Q: The target is a CENP-V/GFA domain-containing protein from Nectriaceae, possibly a single domain of it: MSGSCLCGDIKYTISGDPVAQALCHCLDCRRISGSLCSFNWVLPSQQLIVVNGTPKTYTNASNTGNAVTSHFCGNCGTTLWRDGPATQGMVYLKAGTIDNGDERVNARAPVAEIFTRRRIEWVQPMEGAQQKVDLV

The starting design is a 94-residue minibinder: GDSLEEILRRLRKIQKKLRKAIKKGEEAVETLESDDIRIIIYLEPGNLTFRLARRTKDPEDDIKDVIAEGIFGPNAEESLDMAIEMIENALYDL

Here is the predicted structure of the unmutated complex.
Amino acid sequence: MSGSCLCGDIKYTISGDPVAQALCHCLDCRRISGSLCSFNWVLPSQQLIVVNGTPKTYTNASNTGNAVTSHFCGNCGTTLWRDGPATQGMVYLKAGTIDNGDERVNARAPVAEIFTRRRIEWVQPMEGAQQKVDLV
Amino acid sequence: GDSLEEILRRLRKIQKKLRKAIKKGEEAVETLESDDIRIIIYLEPGNLTFRLARRTKDPEDDIKDVIAEGIFGPNAEESLDMAIEMIENALYDL
Repeated sequence: MSGSCLCGDIKYTISGDPVAQALCHCLDCRRISGSLCSFNWVLPSQQLIVVNGTPKTYTNASNTGNAVTSHFCGNCGTTLWRDGPATQGMVYLKAGTIDNGDERVNARAPVAEIFTRRRIEWVQPMEGAQQKVDLV
Repeated sequence: GDSLEEILRRLRKIQKKLRKAIKKGEEAVETLESDDIRIIIYLEPGNLTFRLARRTKDPEDDIKDVIAEGIFGPNAEESLDMAIEMIENALYDL
């Protein structure tokens, strides 16, 4: 399975299955995605391999005070994944960057919505997903 | 405070308890508190989440000092094993 940024300069592969799929409503995810929330595949970091290009990074403090690093394309701005010491060994891959991802995404609905205290009021909770005020 | 060995022993007891809950198809919440840290593991339908944080007076404020946290699913036994491994790794790094 592969994915890429918008311009194609960054390409990655994924081995194995995600350990979780989550919608994240936190303010950082809204800013980074330019959208209501982010849709994440949670993966062991060793399953994600960059095969073309080199992502740039930007590190900010999350609402937990921990550093979180965005990995993104310096040419087109696409964010590919985020990680940090509080989620050690895991990456939060932006599932919208998966190539031809419809079938795989349709097969793996989110198990949870996280940071739901920030859900935009007219967005409905997803049926079947656990609703987490924070990550837990 | 509590030694790392004692915290790990208590964590293994929580793991056993949660494995029993998984076999019964039950939800559960397990908490481990020491002088310095709090661990909470939530077992819910389709997911398992955990938080390891430096202990505060009010558990709702623990979010300000999170050391490790994670979300896993949908396989409950695999999720528990991964969560326990992450918690153990984070404890060793303290």

How does it sit?

A: The binder's second and third strands meet target Q130, K132, D134 and V136. Binder E69 and G73 form backbone-to-backbone hydrogen bonds with target A86 and V19, while nonpolar side chains cover target V19, A20 and M90. All structures and binding outcomes here are computed, with no experiment behind them. Each candidate is compared with the template, the best design so far.

Q: What about F to R at position 72 with M to Y at 86? Binder F72 rests on target V19, and M86 on target T87 and M90.

A: The pair is predicted to impair binding severely, leaving no reliable pose. Charge and a bulkier ring may suit this largely nonpolar patch poorly.

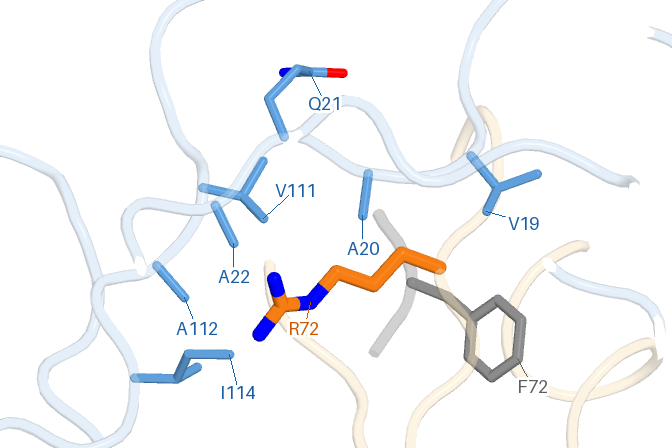
F to R at 72, overlaid on the template's pose near target V19 and A20, with the old side chain gray, the new orange and target residues blue. The close-ups each come from a single predicted structure, whose polar contacts are dashed; the description keeps to bonds found in a majority of the models.

Q: And E to G at 44 with G to K at 70? Binder E44 forms a salt bridge with target K132, while G70, on strand four, grazes target L135.

A: These are predicted to impair binding greatly, and no convincing complex emerges. Losing the salt bridge could contribute, as could putting flexible glycine in a strand.

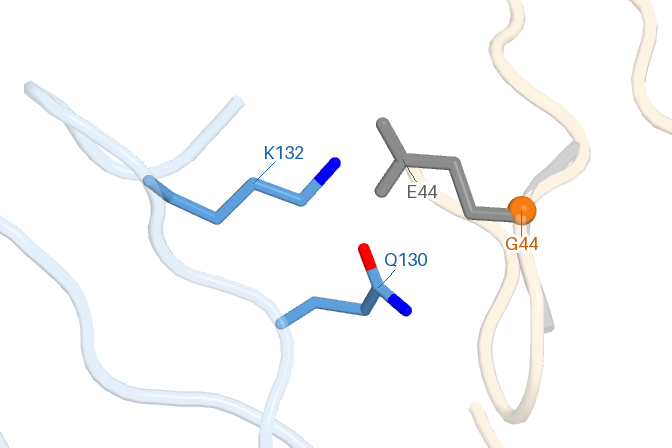
E to G at 44, overlaid on the template's pose beside target Q130 and K132.

Q: Suppose G goes to W at 70, near target L135, and G to Y at 73, the loop residue bonded to target V19?

A: That is predicted to impair binding sharply, with no dependable placement. Two large rings might crowd the interface or distort the bonded loop.

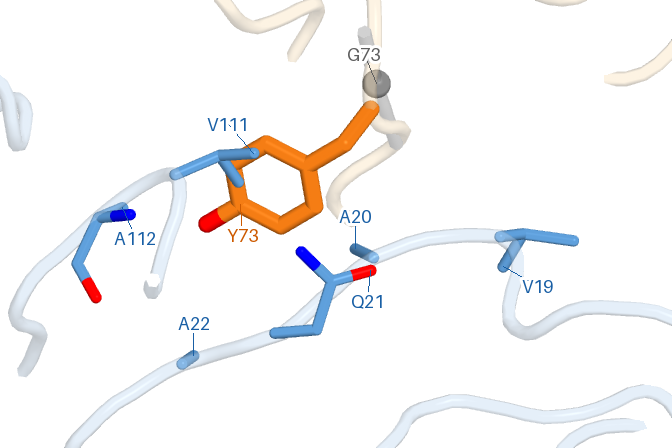
G to Y at 73, overlaid on the template's pose near target V19 and V111.

Q: How about T to A at 49 with G to Y at 70? Binder T49 hydrogen-bonds to target K132 and touches target V136; G70 skims target L135.

A: This candidate is predicted to impair binding heavily, and its pose is uncertain. Alanine lacks threonine's hydrogen-bonding hydroxyl, though the tyrosine may also be responsible.

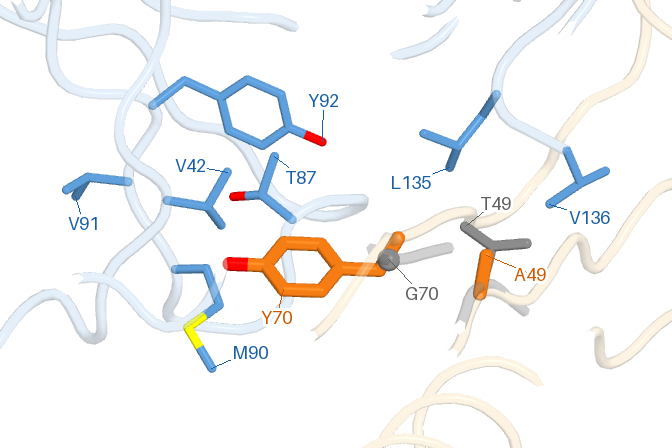
G to Y at 70 and T to A at 49, with target M90, Y92, L135 and V136.

Q: What if T to A at 49, beside target K132, comes with I to E at 63, a helix residue lying against target D134?

A: Together they are predicted to impair binding. No trustworthy pose results, but glutamate could plausibly repel the target's aspartate.

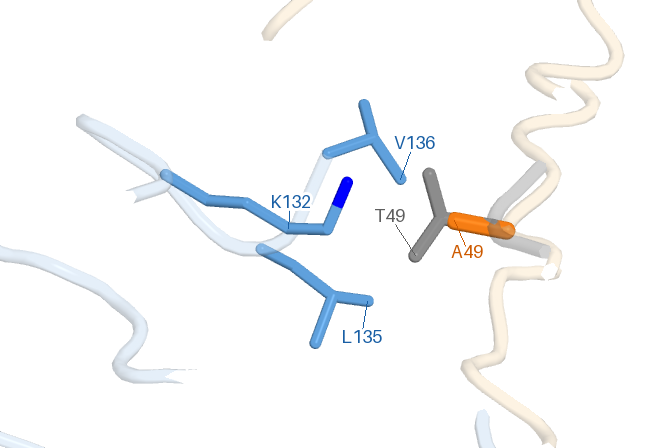
T to A at 49, with target K132, L135 and V136.

Q: What of P to N at 45 with G to R at 70? Binder P45's backbone bonds to target Q130, and G70 lies at the edge of target L135.

A: The replacements are predicted to impair binding strongly, leaving the contacts unresolved. The loop may loosen without proline, or arginine's charge may be hard to accommodate.

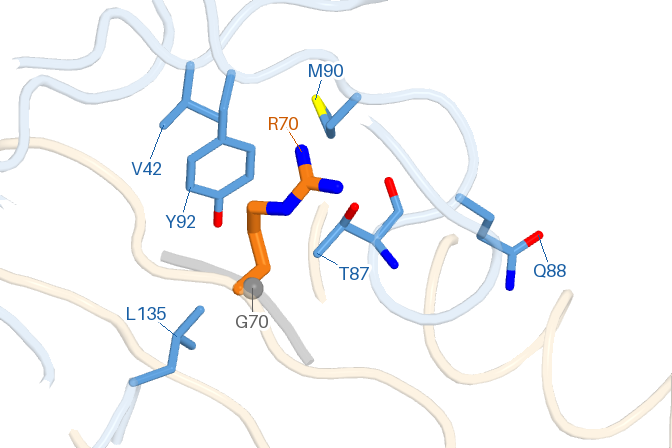
G to R at 70, overlaid on the template's pose near target M90, Y92 and L135.

Q: And I to W at 67 with G to V at 73? Binder I67 brushes target P85 and A86; G73 bonds to target V19.

A: This is predicted to impair binding, without a settled pose. Branched valine might resist a loop shape that glycine adopts easily, although tryptophan's effect cannot be separated.

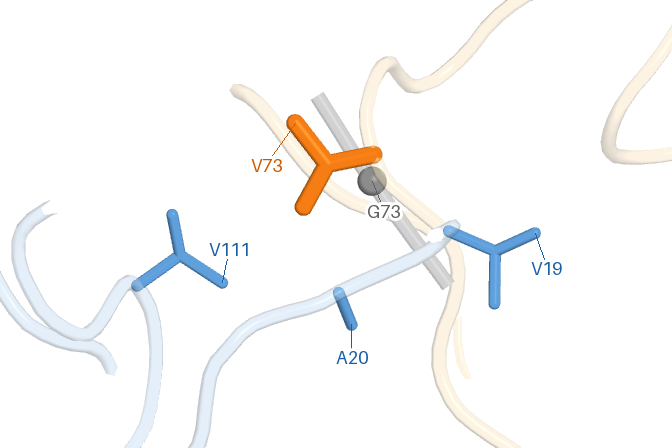
G to V at 73, with target V19, A20 and V111.

Q: How does D to G at 65 fare with F to H at 72? Binder D65 just reaches target T64, and F72 covers target V19.

A: The combination is predicted to impair binding, and its placement is unclear. Histidine, smaller and more polar than phenylalanine, probably covers valine less well.

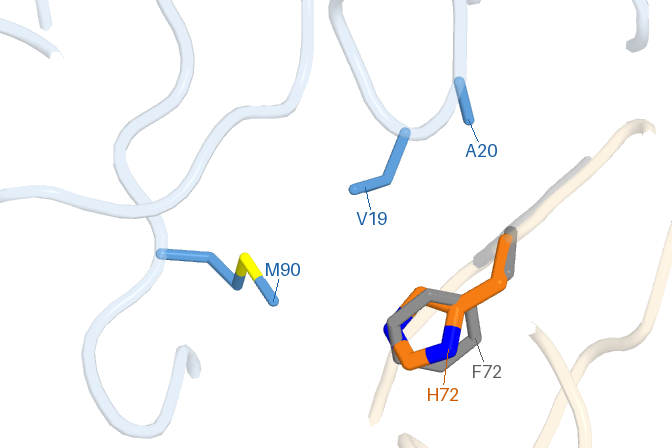
F to H at 72, with target V19, A20 and M90.

Q: What about N to H at 47, against target V111 and Q130, with G to I at 70, near target L135?

A: They are predicted to impair binding severely, with no credible pose. Either histidine's ring or isoleucine's branching might fit poorly.

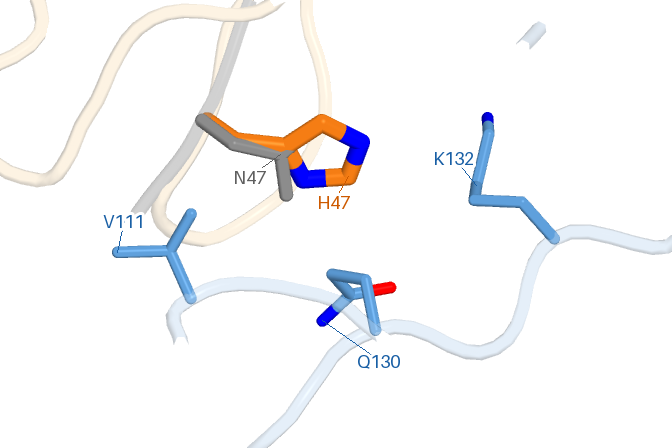
N to H at 47, with target V111, Q130 and K132.

Q: And G to K at 46 with S to Y at 79? Binder G46, in a loop, grazes target V111; S79, on helix three, has no lasting target contact.

A: This pair is predicted to improve binding and becomes the template. Binder K46 hydrogen-bonds to target G128's backbone, and Y79 rests on target V19. Binder F72 gains target M90, and R51 bonds to target V136's backbone, while P45 and M82 lose their respective contacts with target Q130 and V19. Both longer side chains seem to reach surface their predecessors cannot, so either may help.

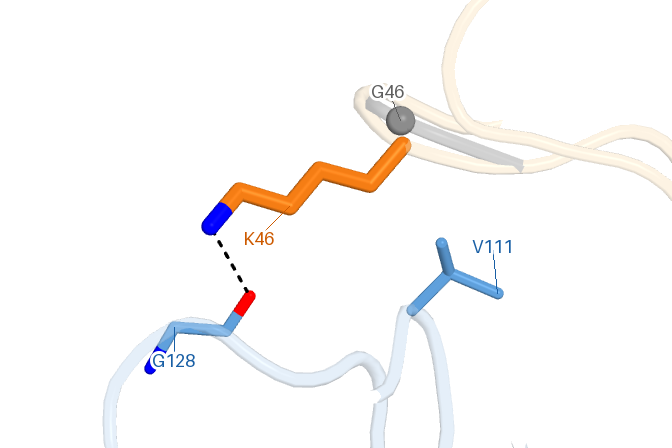
G to K at 46, with target V111 and G128.

Q: What about E to L at 69 and I to Y at 71, both on strand four? Binder E69 bonds to target A86 and touches target L135; I71 sits on target A20.

A: These are predicted to impair binding greatly, and no reliable arrangement appears. Tyrosine may be too large for isoleucine's place, perhaps shifting the bonded strand.

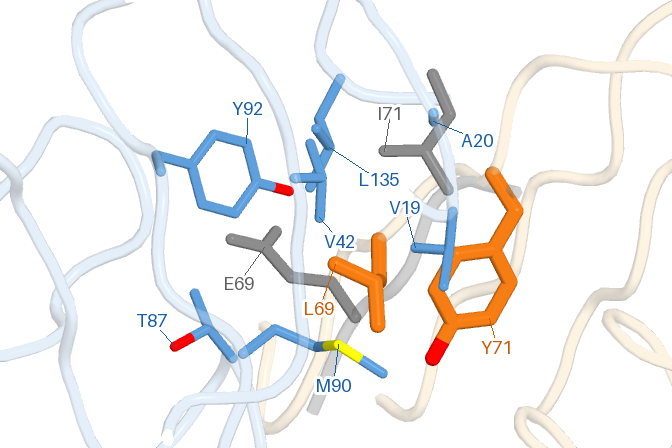
E to L at 69 and I to Y at 71, overlaid on the template's pose near target A20 and L135.

Q: Suppose E goes to Q at 69, beside target A86 and L135, and Y to M at 79, on target V19?

A: That is predicted to impair binding. Binder Q69 keeps the backbone bond, and M79 and M82 both touch target V19, but R51 loses its bond to target V136. With so much preserved, the cause is unclear; the missing charge or ring may matter.

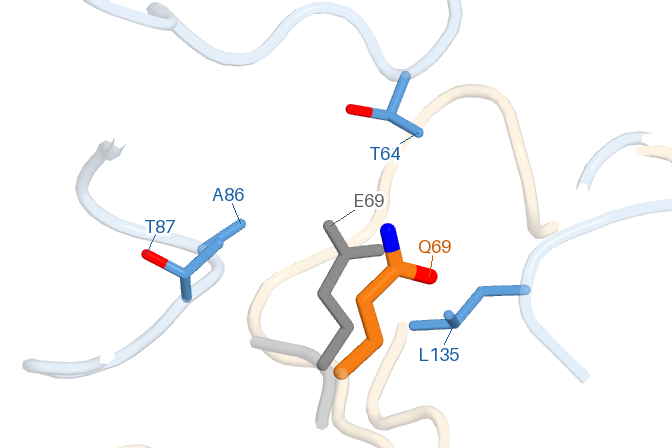
E to Q at 69, with target A86 and L135.

Q: How about Y to K at 42 with K to R at 46? Binder Y42 leans on target V136, and K46 bonds to target G128.

A: The candidate is predicted to improve binding, so both replacements carry forward. Binder K42 still touches target V136, while R46 keeps the bond and adds contact with target V111. Binder R51 trades its bond to target V136 for a salt bridge with target D134. Arginine's broader tip may help, as may positive charge near the target's acidic end.

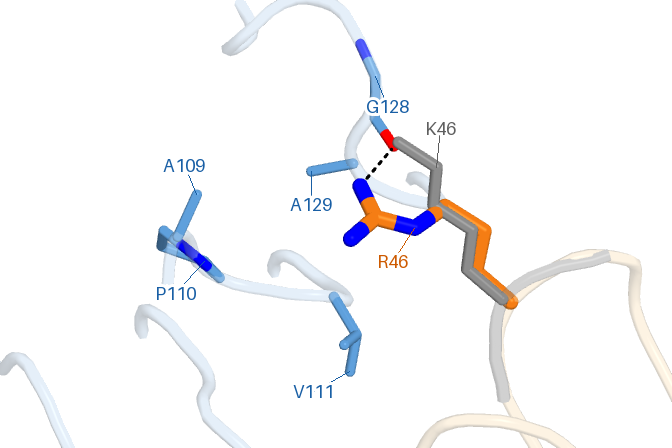
K to R at 46, with target V111 and G128.

Q: And I to V at 40 with M to L at 86? Binder I40 skims target V136, and M86 now lies against target Q88 and M90.

A: Predicted binding is about unchanged, and the template stays. Binder V40 remains peripheral, L86 keeps only target Q88, and K42 comes near the like charge of target K132. Both replacements preserve nonpolar character, which may explain the tolerance.

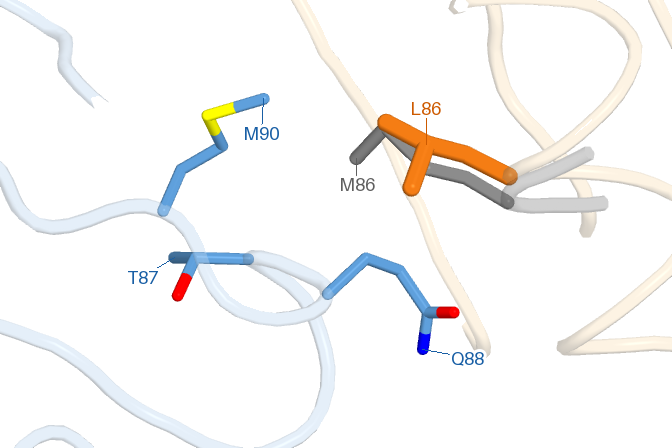
M to L at 86, with target T87, Q88 and M90.

Q: What of N to T at 47 with D to N at 65? Binder N47 touches target Q130 and hydrogen-bonds to target K132; D65 brushes target T64.

A: Together they are predicted to improve binding, and both join the template. Binder T47 nestles against target Q130 and K132 without that hydrogen bond, while N65 stays marginal. Binder E44 and the R46 backbone gain bonds to target Q130, and T49 reaches target L135. Threonine favors strands and may steady this region, though removing aspartate's charge could also count.

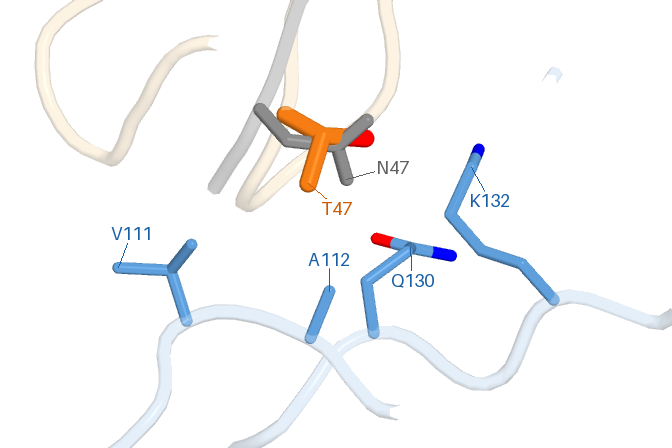
N to T at 47, with target Q130 and K132.

Q: How does I to S at 67 fare with E to D at 69? Binder I67 lightly meets target P85, A86 and Q88; E69 bonds to target A86 and touches target L135.

A: This is predicted to impair binding sharply, leaving no dependable pose. Both new residues are shorter and less suited to strands, so the backbone pairing may suffer.

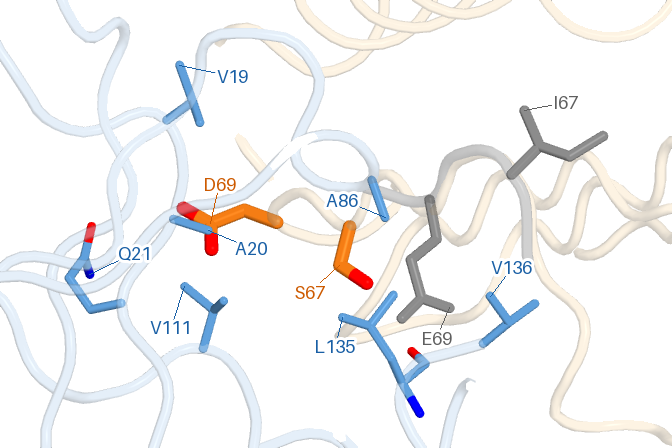
E to D at 69 and I to S at 67, overlaid on the template's pose near target A86 and L135.

Q: And E to W at 44 with F to S at 50? Binder E44 engages target Q130 and K132, whereas F50 hardly reaches target L135 and V136.

A: The pair is predicted to impair binding heavily, with the complex unresolved. Tryptophan cannot form the salt bridge, and losing phenylalanine might weaken the binder's own core.

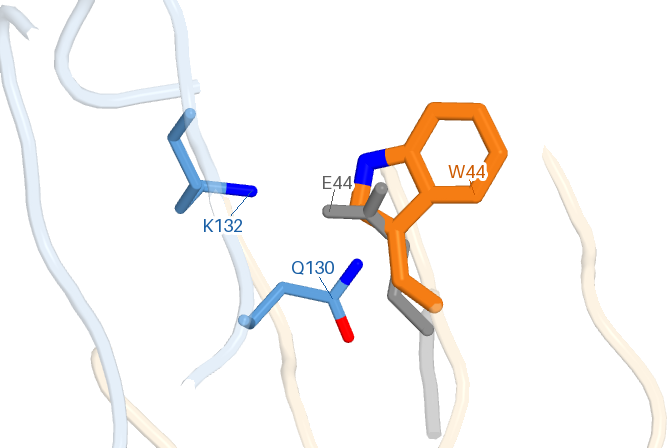
E to W at 44, overlaid on the template's pose beside target Q130 and K132.

Q: What about R to D at 51 with F to L at 72? Binder R51 pairs with target D134 and touches target V136; F72 covers target V19 and M90.

A: These are predicted to impair binding severely, and no convincing pose remains. Reversing the charge probably turns attraction to target D134 into repulsion, while leucine offers less surface.

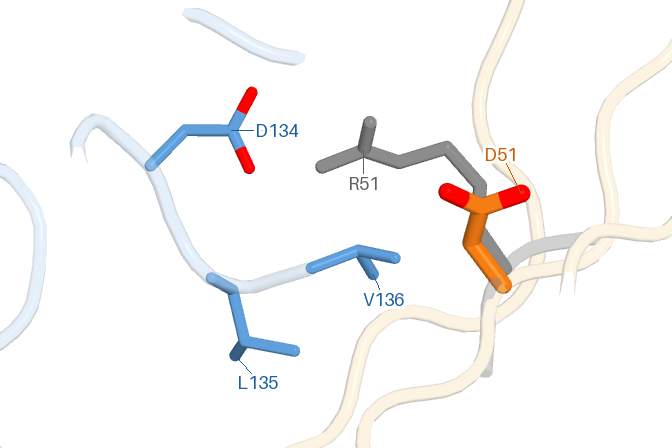
R to D at 51, overlaid on the template's pose beside target D134 and V136.

Q: And D to N at 58 with G to Q at 70? Binder D58, in a loop, has no persistent target contact, and G70 grazes target L135.

A: Binding is predicted to stay much the same, so the template stands. Binder N58 remains unengaged. Binder Q70 lies against target M90 and Y92, hydrogen-bonding to that tyrosine and to target T87's backbone. A side chain can therefore fit here in the model, though its bonds may only repay the cost of burying a polar group.

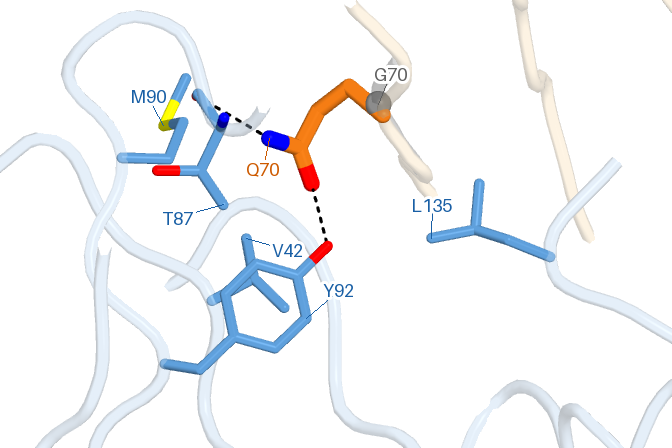
G to Q at 70, with target T87, M90 and Y92.

Q: Which design ranks highest overall?

A: The template carrying K42, R46, T47, N65 and Y79, which is predicted to bind far better than the start, with a confidently modelled interface: GDSLEEILRRLRKIQKKLRKAIKKGEEAVETLESDDIRIIIKLEPRTLTFRLARRTKDPEDDIKNVIAEGIFGPNAEEYLDMAIEMIENALYDL

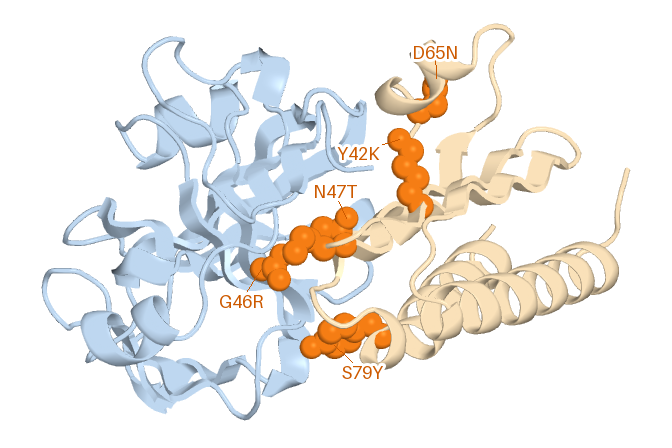
The whole final complex, with the target pale blue, the binder pale orange and side chains that differ from the start as orange spheres.

Q: What does this target want from a binder?

A: The predictions favor complementary charges along the target's end: binder E44 opposite target K132, and binder R51 opposite target D134. Nearby, they favor a long hydrogen-bond donor at binder position 46 for target G128, compact threonines at 47 and 49, and lysine at 42 against target V136.

Elsewhere they favor backbone bonds from binder V66, E69 and G73 to target N66, A86 and V19. Binder I71, aromatic F72 and Y79, and a nonpolar residue at 86 cover the patch around target V19, A20 and M90.

Candidates that put acids at binder positions 51 or 63, or replace E44, T49, E69, F72 or G73, all have weaker predicted binding. At 70, glycine or glutamine is tolerated, whereas candidates with aromatic, positive or branched residues there fare far worse. Because the replacements come in pairs, each single-position preference remains an inference.